# Reading the interface of a minibinder, edit by edit

The target is a cytidyltransferase-like domain-containing protein from the Patescibacteria group: MIGSNIHRDPRHKIIPDYTALAEAARGLRAIGHKVAMTIGSWDLLHIGHVRYLNIAKARGDMLIVGVDTDRAIKLYKGPLRPVVPYEERCEMLSYQTCVDLITPVDDVNDAGKWQYGLIQAVRPDVFVAVQDSYPESQLEEIRRHCGEVVVLPRQAQNTSTTNLVQGAVKKHLDQMYSLLEKRA

The starting design is a 90-residue minibinder: SERKEALQAFNKDMKRAIELLKKKKLTKDEIKEIISLIAQIEIDGDIIGGDDDGWANYAADDGISDAERKEFFKLKKELRALLDEVFALA

Modelled complex:
């Protein structure tokens, strides 16, 4: 018997090459599987993220999760983000049973605009977005590259981004205060 | 819009933080001001960039001009470089 103690590295889910990812998605569709996709930063992964990903998985047979690179997050978040580096954010996602494939999203131009490269390459059957995250003009562009767009409500009632951000960056703010005092 | 207002506040706070960080000597009150500005900038960044779905909220027709976007990225790059210098003291 192949031993029960063998642990498979879940990071096999991470496919950075969009050509290989598109081929995998095409193969899945050829055997009748629907491919769902969602994109985000997944920084400071919490229960709202996991609930959302579970629901997104249920819209297809396979879920592909796009993960913003550190560079991409630095373009639109505050100067202390991301809190968790790209590689660790991908690894955290890889342990989630609802996440089947993981790929980087770095197709943001110098003006901070997404270039839609991932959905153009993969053309998922379903693209899943959280409410109020995408303006209608952007949802219209996304619809040109996938079978349908599904917008879900936010999934956490007791967890807020503000509280998590404040808690997560407190250590860095305290460190910054100490360093600035030392330099003064 | 909420995003436009957040961007304008973000740029204002970044300009002030950059001004303070460039000074050779800082008072304790100025250090406290820097910390308060950075904390607020992180909150404003979450409004501009969206919850956990990130940069998608930034890219759309939300009343933000190209000039405002360019200023935002310029200030953010400059502020990040100054903060990197601070953390290099560790």
């Amino acid at each position: 018997m192949i031993g029960s103690n063998i642990h498979r590295d879940p990071r096999h889910k991470i496919i950075p090459d969009y050509t290989a990812l598109a081929e995998a998605a095409r193969g899945l569709r050829a055997i009748g599987h629907k491919v769902a996709m969602t994109i985000g930063s997944w920084d400071l992964l919490h229960i709202g993220h996991v609930r959302y990903l579970n629901i997104a998985k249920a819209r297809g047979d396979m879920l592909i999760v796009g993960v913003d690179t550190d560079r991409a997050i630095k373009l639109y978040k505050g100067p202390l983000r991301p809190v968790v580096p790209y590689e660790e954010r991908c690894e955290m996602l890889s342990y989630q049973t609802c996440v089947d494939l993981i790929t980087p999203v770095d197709d943001v131009n110098d003006a901070g605009k997404w270039q839609y490269g991932l959905i153009q390459a993969v053309r998922p059957d379903v693209f899943v977005a959280v409410q109020d995250s995408y303006p209608e003009s952007q949802l219209e562009e996304i619809r040109r590259h996938c079978g349908e767009v599904v917008v879900l409500p936010r999934q956490a009632q007791n967890t807020s981004t503000t509280n998590l951000v404040q808690g997560a960056v407190k250590k860095h703010l305290d460190q910054m205060y100490s360093l600035l005092e030392k330099r003064a | 819009s909420e995003r436009k207002e957040a961007l304008q506040a973000f740029n204002k706070d970044m300009k002030r933080a950059i001004e303070l960080l460039k000074k050779k000597k800082l008072t304790k009150d100025e250090i406290k001001e820097i910390i308060s500005l950075i904390a607020q900038i992180e909150i404003d960044g979450d409004i501009i960039g969206g919850d956990d779905d990130g940069w998608a909220n930034y890219a759309a027709d939300d009343g933000i001009s190209d000039a405002e976007r360019k200023e935002f990225f310029k200030l953010k790059k400059e502020l990040r470089a100054l903060l990197d210098e601070v953390f290099a003291l560790a």

The site includes a hydrophobic helix face (target L173, M176, Y177, L179 and L180), a largely basic stretch from target K74 to R81, and loops around target S41, W114 and S133. The binder meets it mainly with helices 2, 3 and 4 and the loop after helix 2. Every structure and outcome here is computed from models of the interface, not measured.

Each mutant is compared with the working design, the best one so far. Edited positions always belong to the binder.

## Mutant 1

Q: Suppose I34->R, D51->N and A59->L are present. Is this a poorer binder?

A: Yes, a far poorer one is predicted. In the working design, I34 rests against target L180, D51 forms a salt bridge with target R154, and A59 touches target K113. Putting charge beside a leucine or neutralizing the aspartate could each hurt, but the mutant has no reliable pose to check.

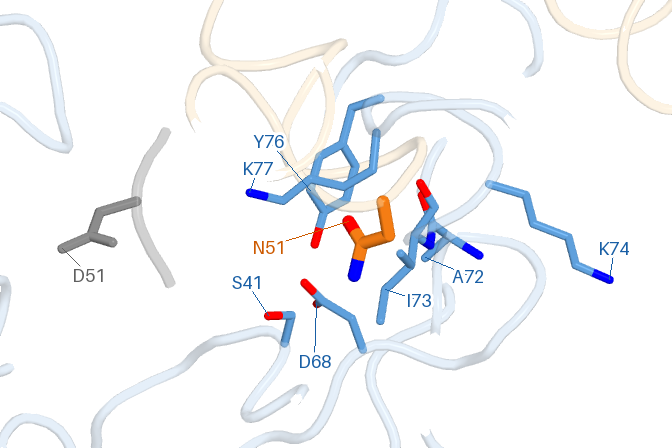
D51->N overlaid on the earlier pose near target S41 and K77, with the old side chain gray, the new one orange and target residues blue. These views use one predicted model apiece and draw its polar contacts as dashes; the text follows the consensus of the predictions, so the two can differ.

## Mutant 2

Q: Where does D51->Y with V86->M belong: stronger binder, weaker binder or no change?

A: Weaker, by a wide predicted margin. Tyrosine cannot keep D51's salt bridge, and methionine may fit less neatly than valine against target L179 and L180. The binder's placement becomes uncertain, so both explanations are inferences.

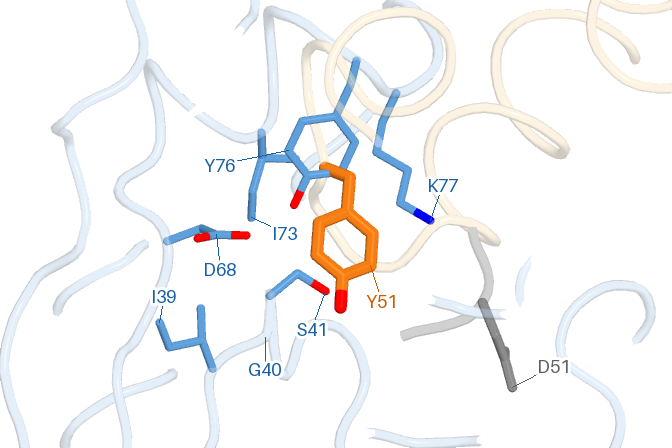
D51->Y overlaid on the earlier pose near target S41, D68 and K77.

## Mutant 3

Q: Does the D46->Y mutant gain or lose affinity?

A: It loses a great deal of predicted affinity. D46, on helix 2, forms salt bridges with target K77 and R81. With a bulky, neutral ring there, no convincing complex emerges, suggesting that the carboxylate helps anchor the binder.

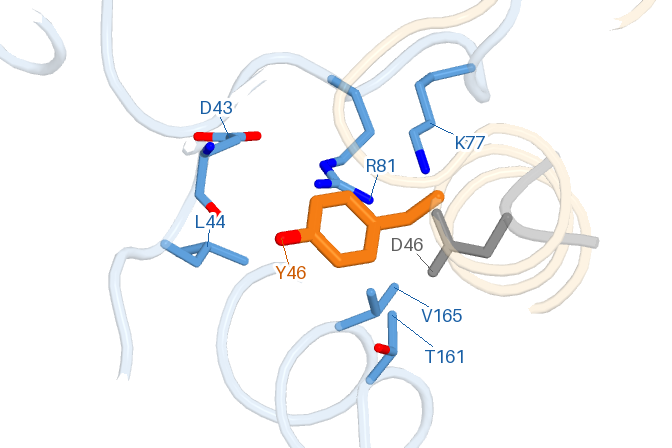
D46->Y overlaid on the earlier pose near target K77 and R81.

## Mutant 4

Q: Does L89->M make this a weaker binder?

A: No, modelled binding is about unchanged. At the end of helix 4, leucine lies against target R183, while methionine meets target L179 and K182. One contact seems to replace another, and the edit is not kept.

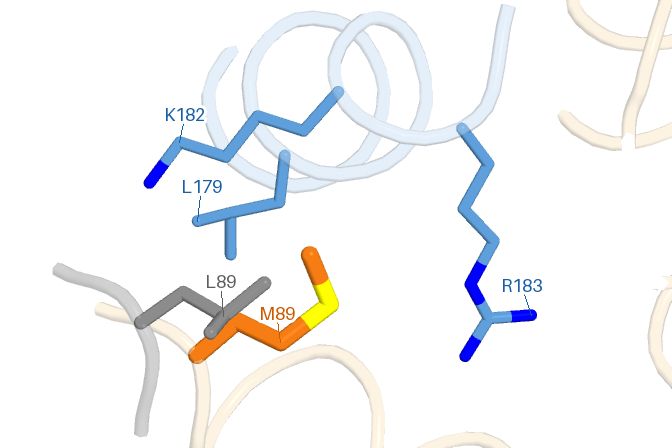
L89->M beside target L179, K182 and R183.

## Mutant 5

Q: Is I34->Y positive, negative or null for affinity?

A: Negative, most likely, with a large predicted loss. Isoleucine on helix 2 packs against target L180, whereas the tyrosine mutant cannot be placed reliably. A larger ring with a polar tip probably suits this hydrophobic spot poorly.

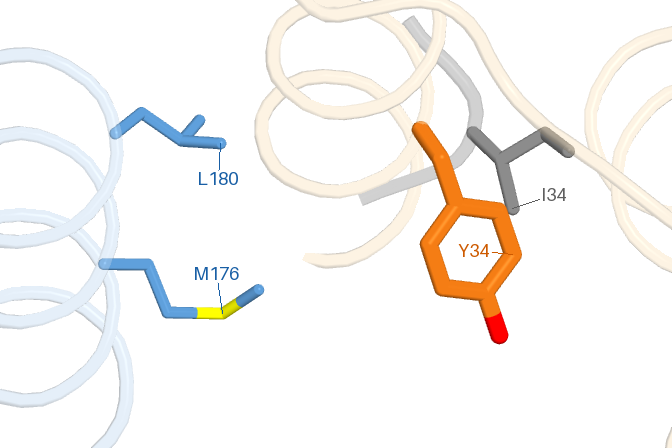
I34->Y beside target M176 and L180.

## Mutant 6

Q: Suppose the binder carries A59->E, K76->N and F87->L. Does it bind more poorly?

A: No, it is predicted to be about as good as before. E59 still touches target K113. N76 preserves the hydrogen bonds to the backbone of target K74 and K77, though not the packing against target L75. L87 keeps target M176 but gives up target L80, Q175 and L179. Binder K28 also loses its salt bridge to target E181. These losses may be minor or offset, and the working design stays.

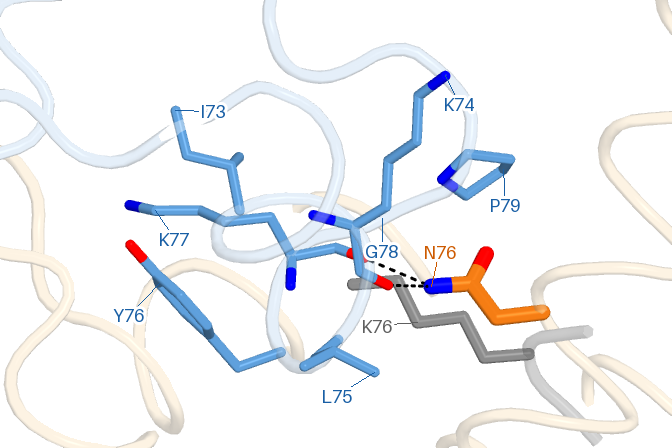
K76->N beside target K74, L75 and K77.

## Mutant 7

Q: Which bin takes K28->L, I41->H and A90->S: stronger, weaker or no change?

A: Much weaker, the prediction says. Beforehand, K28 pairs with target E181, I41 sits against target P79, and A90 touches target L179. The edits remove a charge and make nonpolar contacts more polar. With no trustworthy pose, their shares of the loss are unknown.

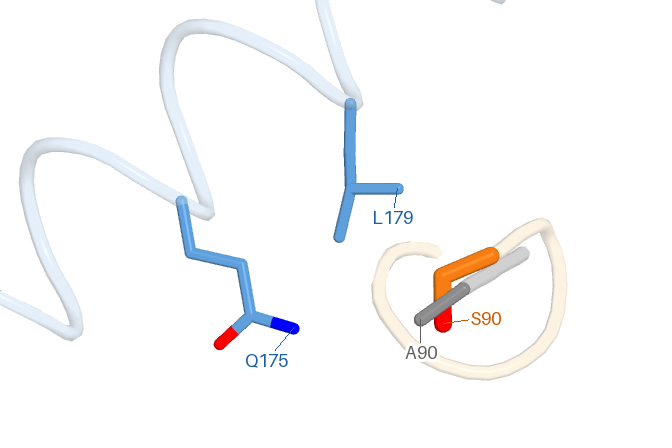
A90->S overlaid on the earlier pose near target Q175 and L179.

## Mutant 8

Q: With D52->N, D53->P and Y58->H, does the binder gain or lose affinity?

A: It gains greatly in predicted affinity. The loop changes partners. D52 hydrogen-bonds to target S41, H46 and H49, whereas N52 bonds to target Q138 and the S133 backbone and lies against target Y134. D53 contacts target V130 and S133, whereas P53 nestles among target I39, D68, Y76 and W114.

On helix 3, Y58 only grazes target G112, but H58 hydrogen-bonds to target Y116 and S137 and packs against target P135 and Q138. A stiffer, less acidic loop plausibly allows this fit, although no edit is tested alone. All three enter the working design.

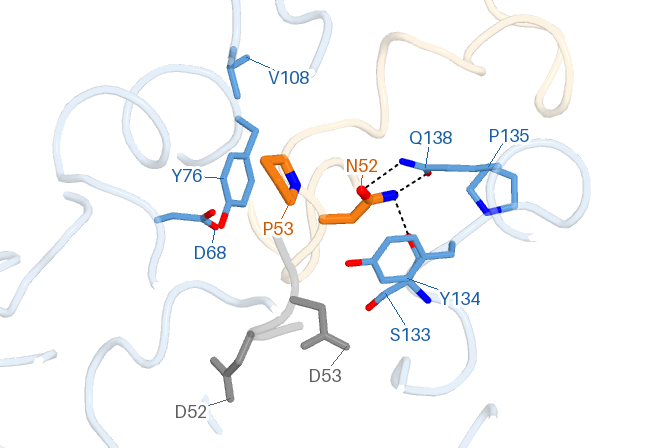
D52->N and D53->P near target Y76, S133 and Q138, with the old binder overlaid on the new pose.

## Mutant 9

Q: Do R3->L, G45->E and G50->Y weaken the binder?

A: Yes, the computed loss is severe. R3 hydrogen-bonds to the backbone of target D132, G45 skims target Y76, K77 and G78, and the G50 backbone bonds to target K77. No dependable pose remains. Leucine cannot make arginine's bond, and replacing the glycines may crowd the interface or strain the loop.

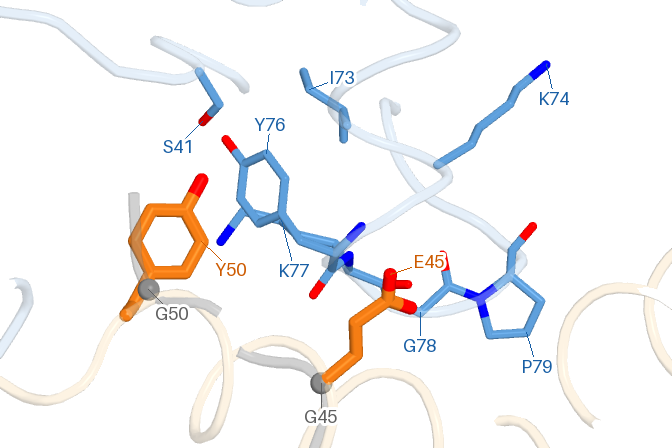
G50->Y and G45->E overlaid on the earlier pose near target Y76, K77 and G78.

## Mutant 10

Q: How do E42->Y, D46->Q and H58->L rate for affinity: positive, negative or null?

A: Strongly negative, by prediction. The edits remove E42's hydrogen bond to the backbone of target L80, D46's salt bridges, and H58's bonds to target Y116 and S137. The new arrangement is uncertain, but the result fits mutant 3 in suggesting that position 46 needs its charge.

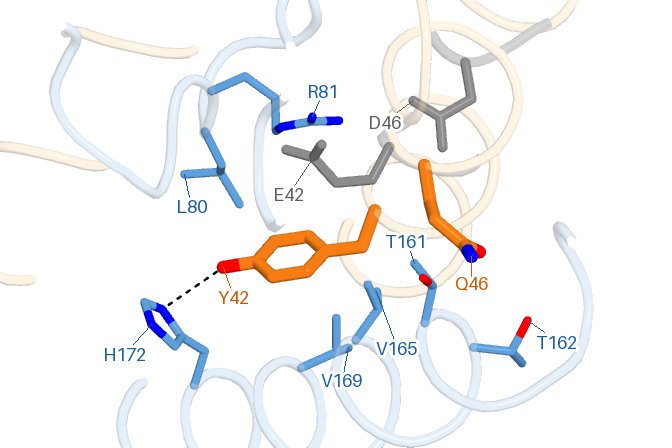
E42->Y and D46->Q beside target L80, R81 and V165.

## Mutant 11

Q: Suppose E42->Y, N52->D and L89->W are made together. Is the binder poorer?

A: Yes, it is expected to bind far more poorly. Tyrosine may not fit where E42 meets target G78, P79 and L80. Aspartate lacks the amide that N52 offers the backbone of target S133, and tryptophan adds bulk near target R183. No credible pose tells these possibilities apart.

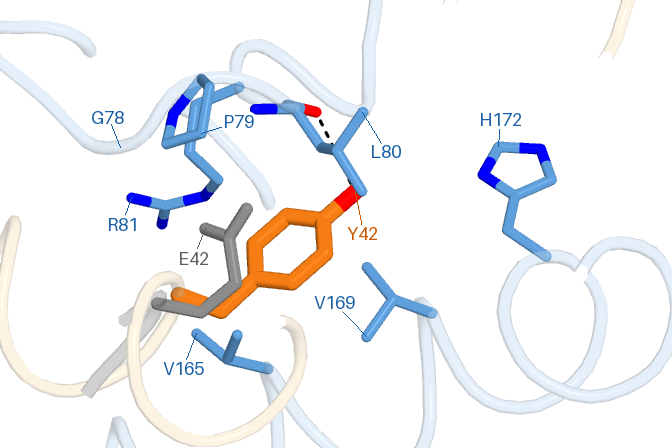
E42->Y beside target G78, P79 and L80.

## Mutant 12

Q: How does G49->S sort: stronger binder, weaker binder or no change?

A: Stronger, according to the prediction. Glycine at the end of helix 2 hardly reaches target Y76. Serine packs against that ring and hydrogen-bonds to target K77, so a small polar side chain seems to fill available room. Elsewhere, binder D61 gains a bond to the backbone of target E136. The edit is carried forward.

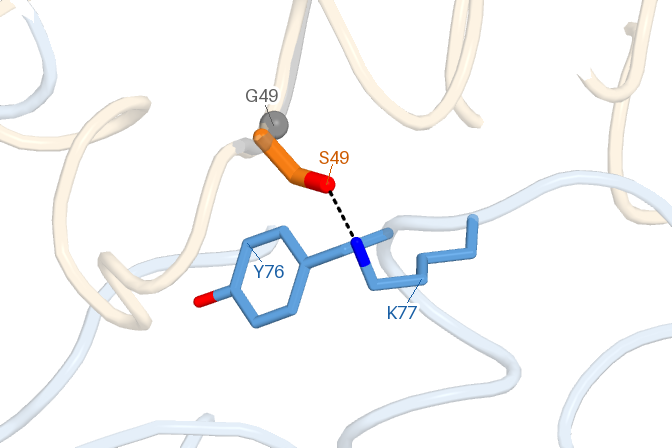
G49->S beside target Y76 and K77.

## Mutant 13

Q: Is affinity gained or lost with I31->M, R69->M and L83->Y?

A: Much of the modelled affinity is lost. M31 keeps isoleucine's partners, target Y177, L180 and E181. M69 drops arginine's hydrogen bond to the backbone of target A111. Y83 stays on target P79 but trades target M176 for L80, while binder I38 leaves target L173 and M176. Looser packing on the target helix may outweigh the contacts gained elsewhere.

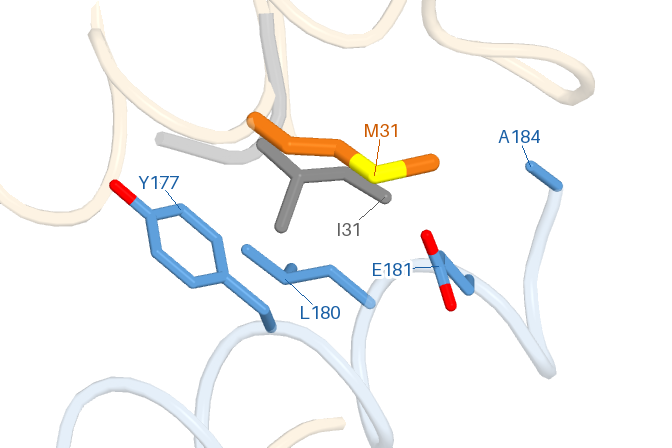
I31->M beside target Y177, L180 and E181.

## Mutant 14

Q: Do D62->Y and R80->D make a weaker binder?

A: No, a stronger one is predicted. Y62 packs against target P135, which aspartate only brushes. R80 holds a positive charge near target K74. D80 removes that likely repulsion, though it gives up most of the packing and a hydrogen bond to the backbone of target P79. Binder F72 also gains contact with target Y76. Either edit could drive the gain, and both are kept.

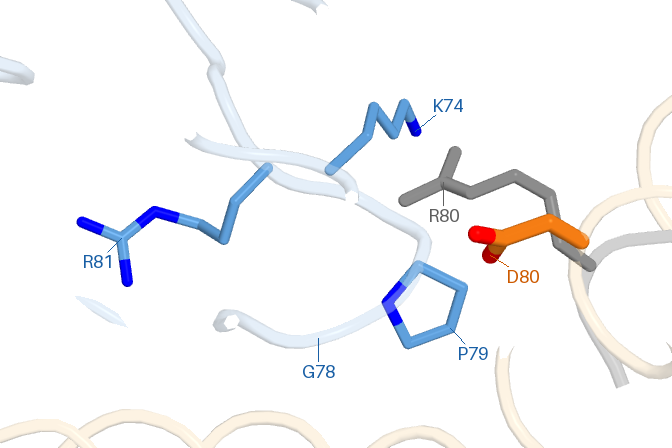
R80->D beside target K74, P79 and R81.

## Mutant 15

Q: In the present working design, is I34->Y positive, negative or null for affinity?

A: Negative, most likely, and the computed loss is again large. Tyrosine loses isoleucine's contact with target L180 and finds no lasting partner. Binder I31 comes off target L180 and E181, and binder I35 off target M176. The ring appears to disturb its neighbors' packing too.

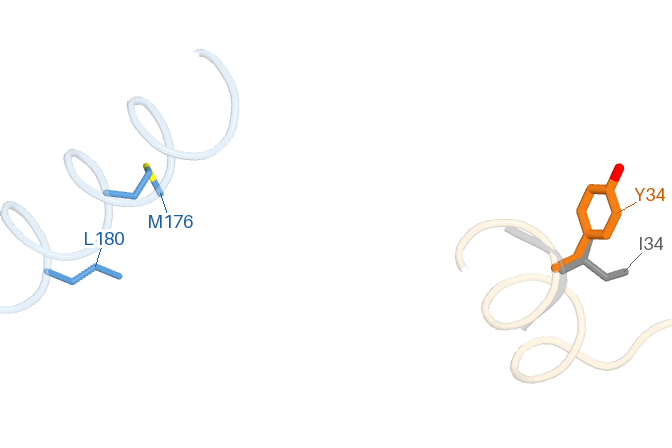
I34->Y beside target M176 and L180.

## Mutant 16

Q: Suppose I41->H, D51->F and D61->Y are present. Does binding suffer?

A: Yes, badly, in the prediction. By now D51 hydrogen-bonds to target S41 and forms a salt bridge with target K77, which a phenyl ring cannot do. I41 rests on target P79, and D61 bonds to target S137. The mutant's pose is unresolved, and any of these changes could matter.

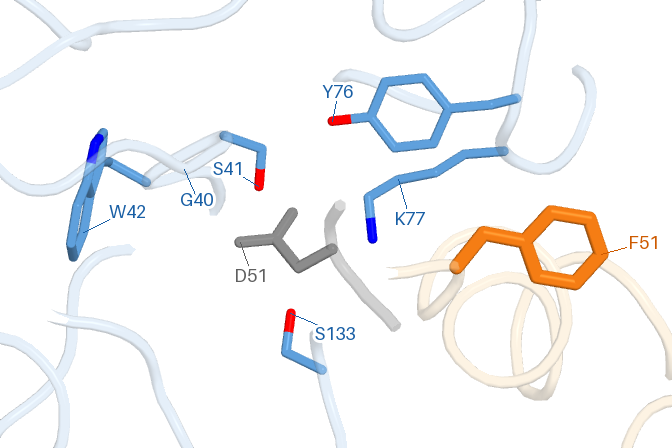
D51->F overlaid on the earlier pose near target G40, S41 and K77.

## Mutant 17

Q: Where do A39->W, F73->W and F87->L fall: stronger, weaker or no change?

A: Far weaker, as modelled. W39 reaches target Q166, V169 and L173, where alanine makes little contact. W73 retains target L75, A111 and G112 and adds a hydrogen bond to the target backbone. L87 again keeps only target M176, and binder D51 loses its bonds to target S41. Since mutant 6 tolerates F87->L, the tryptophans' bulk is a suspect, but the contacts do not clearly explain so large a loss.

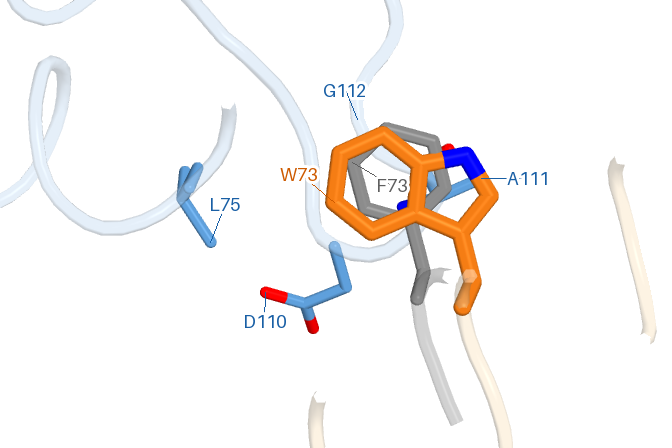
F73->W beside target L75, A111 and G112.

## What this target wants

The best design overall is mutant 14, which carries G49->S, D52->N, D53->P, Y58->H, D62->Y and R80->D and is predicted to bind far better than the start.

Its sequence is: SERKEALQAFNKDMKRAIELLKKKKLTKDEIKEIISLIAQIEIDGDIISGDNPGWANHAADYGISDAERKEFFKLKKELDALLDEVFALA

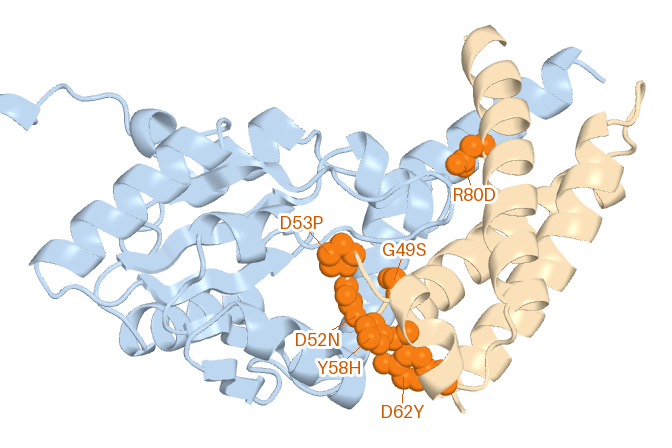
The whole final complex, with the target pale blue, the binder pale orange and side chains that differ from the start as orange spheres.

The predictions favor a hydrophobic face of binder I31, I34, I35, I38, I41, L83 and V86 against the target's last helix and its P79 and L80. Beside it, they favor acids: binder D46 and D51 toward target K77, with D46 also reaching target R81, and binder E42 at the backbone of target L80. Single edits support I34 and D46, while the others rest on contacts or combined edits.

Around the binder loop, the predictions favor a small polar S49 at target Y76 and, as a set, the N52 amide, the P53 ring and a hydrogen-bonding H58. They also favor the pairing of an aromatic Y62 on target P135 with an acid in place of binder R80. Binder positions 59, 76, 87 and 89 appear to allow some variation.

The changes to avoid, by these predictions, are tyrosine at binder position 34 or 46 and, less certainly, loss of the acid at 42 or 51, histidine at 41, and large side chains at 45 or 50.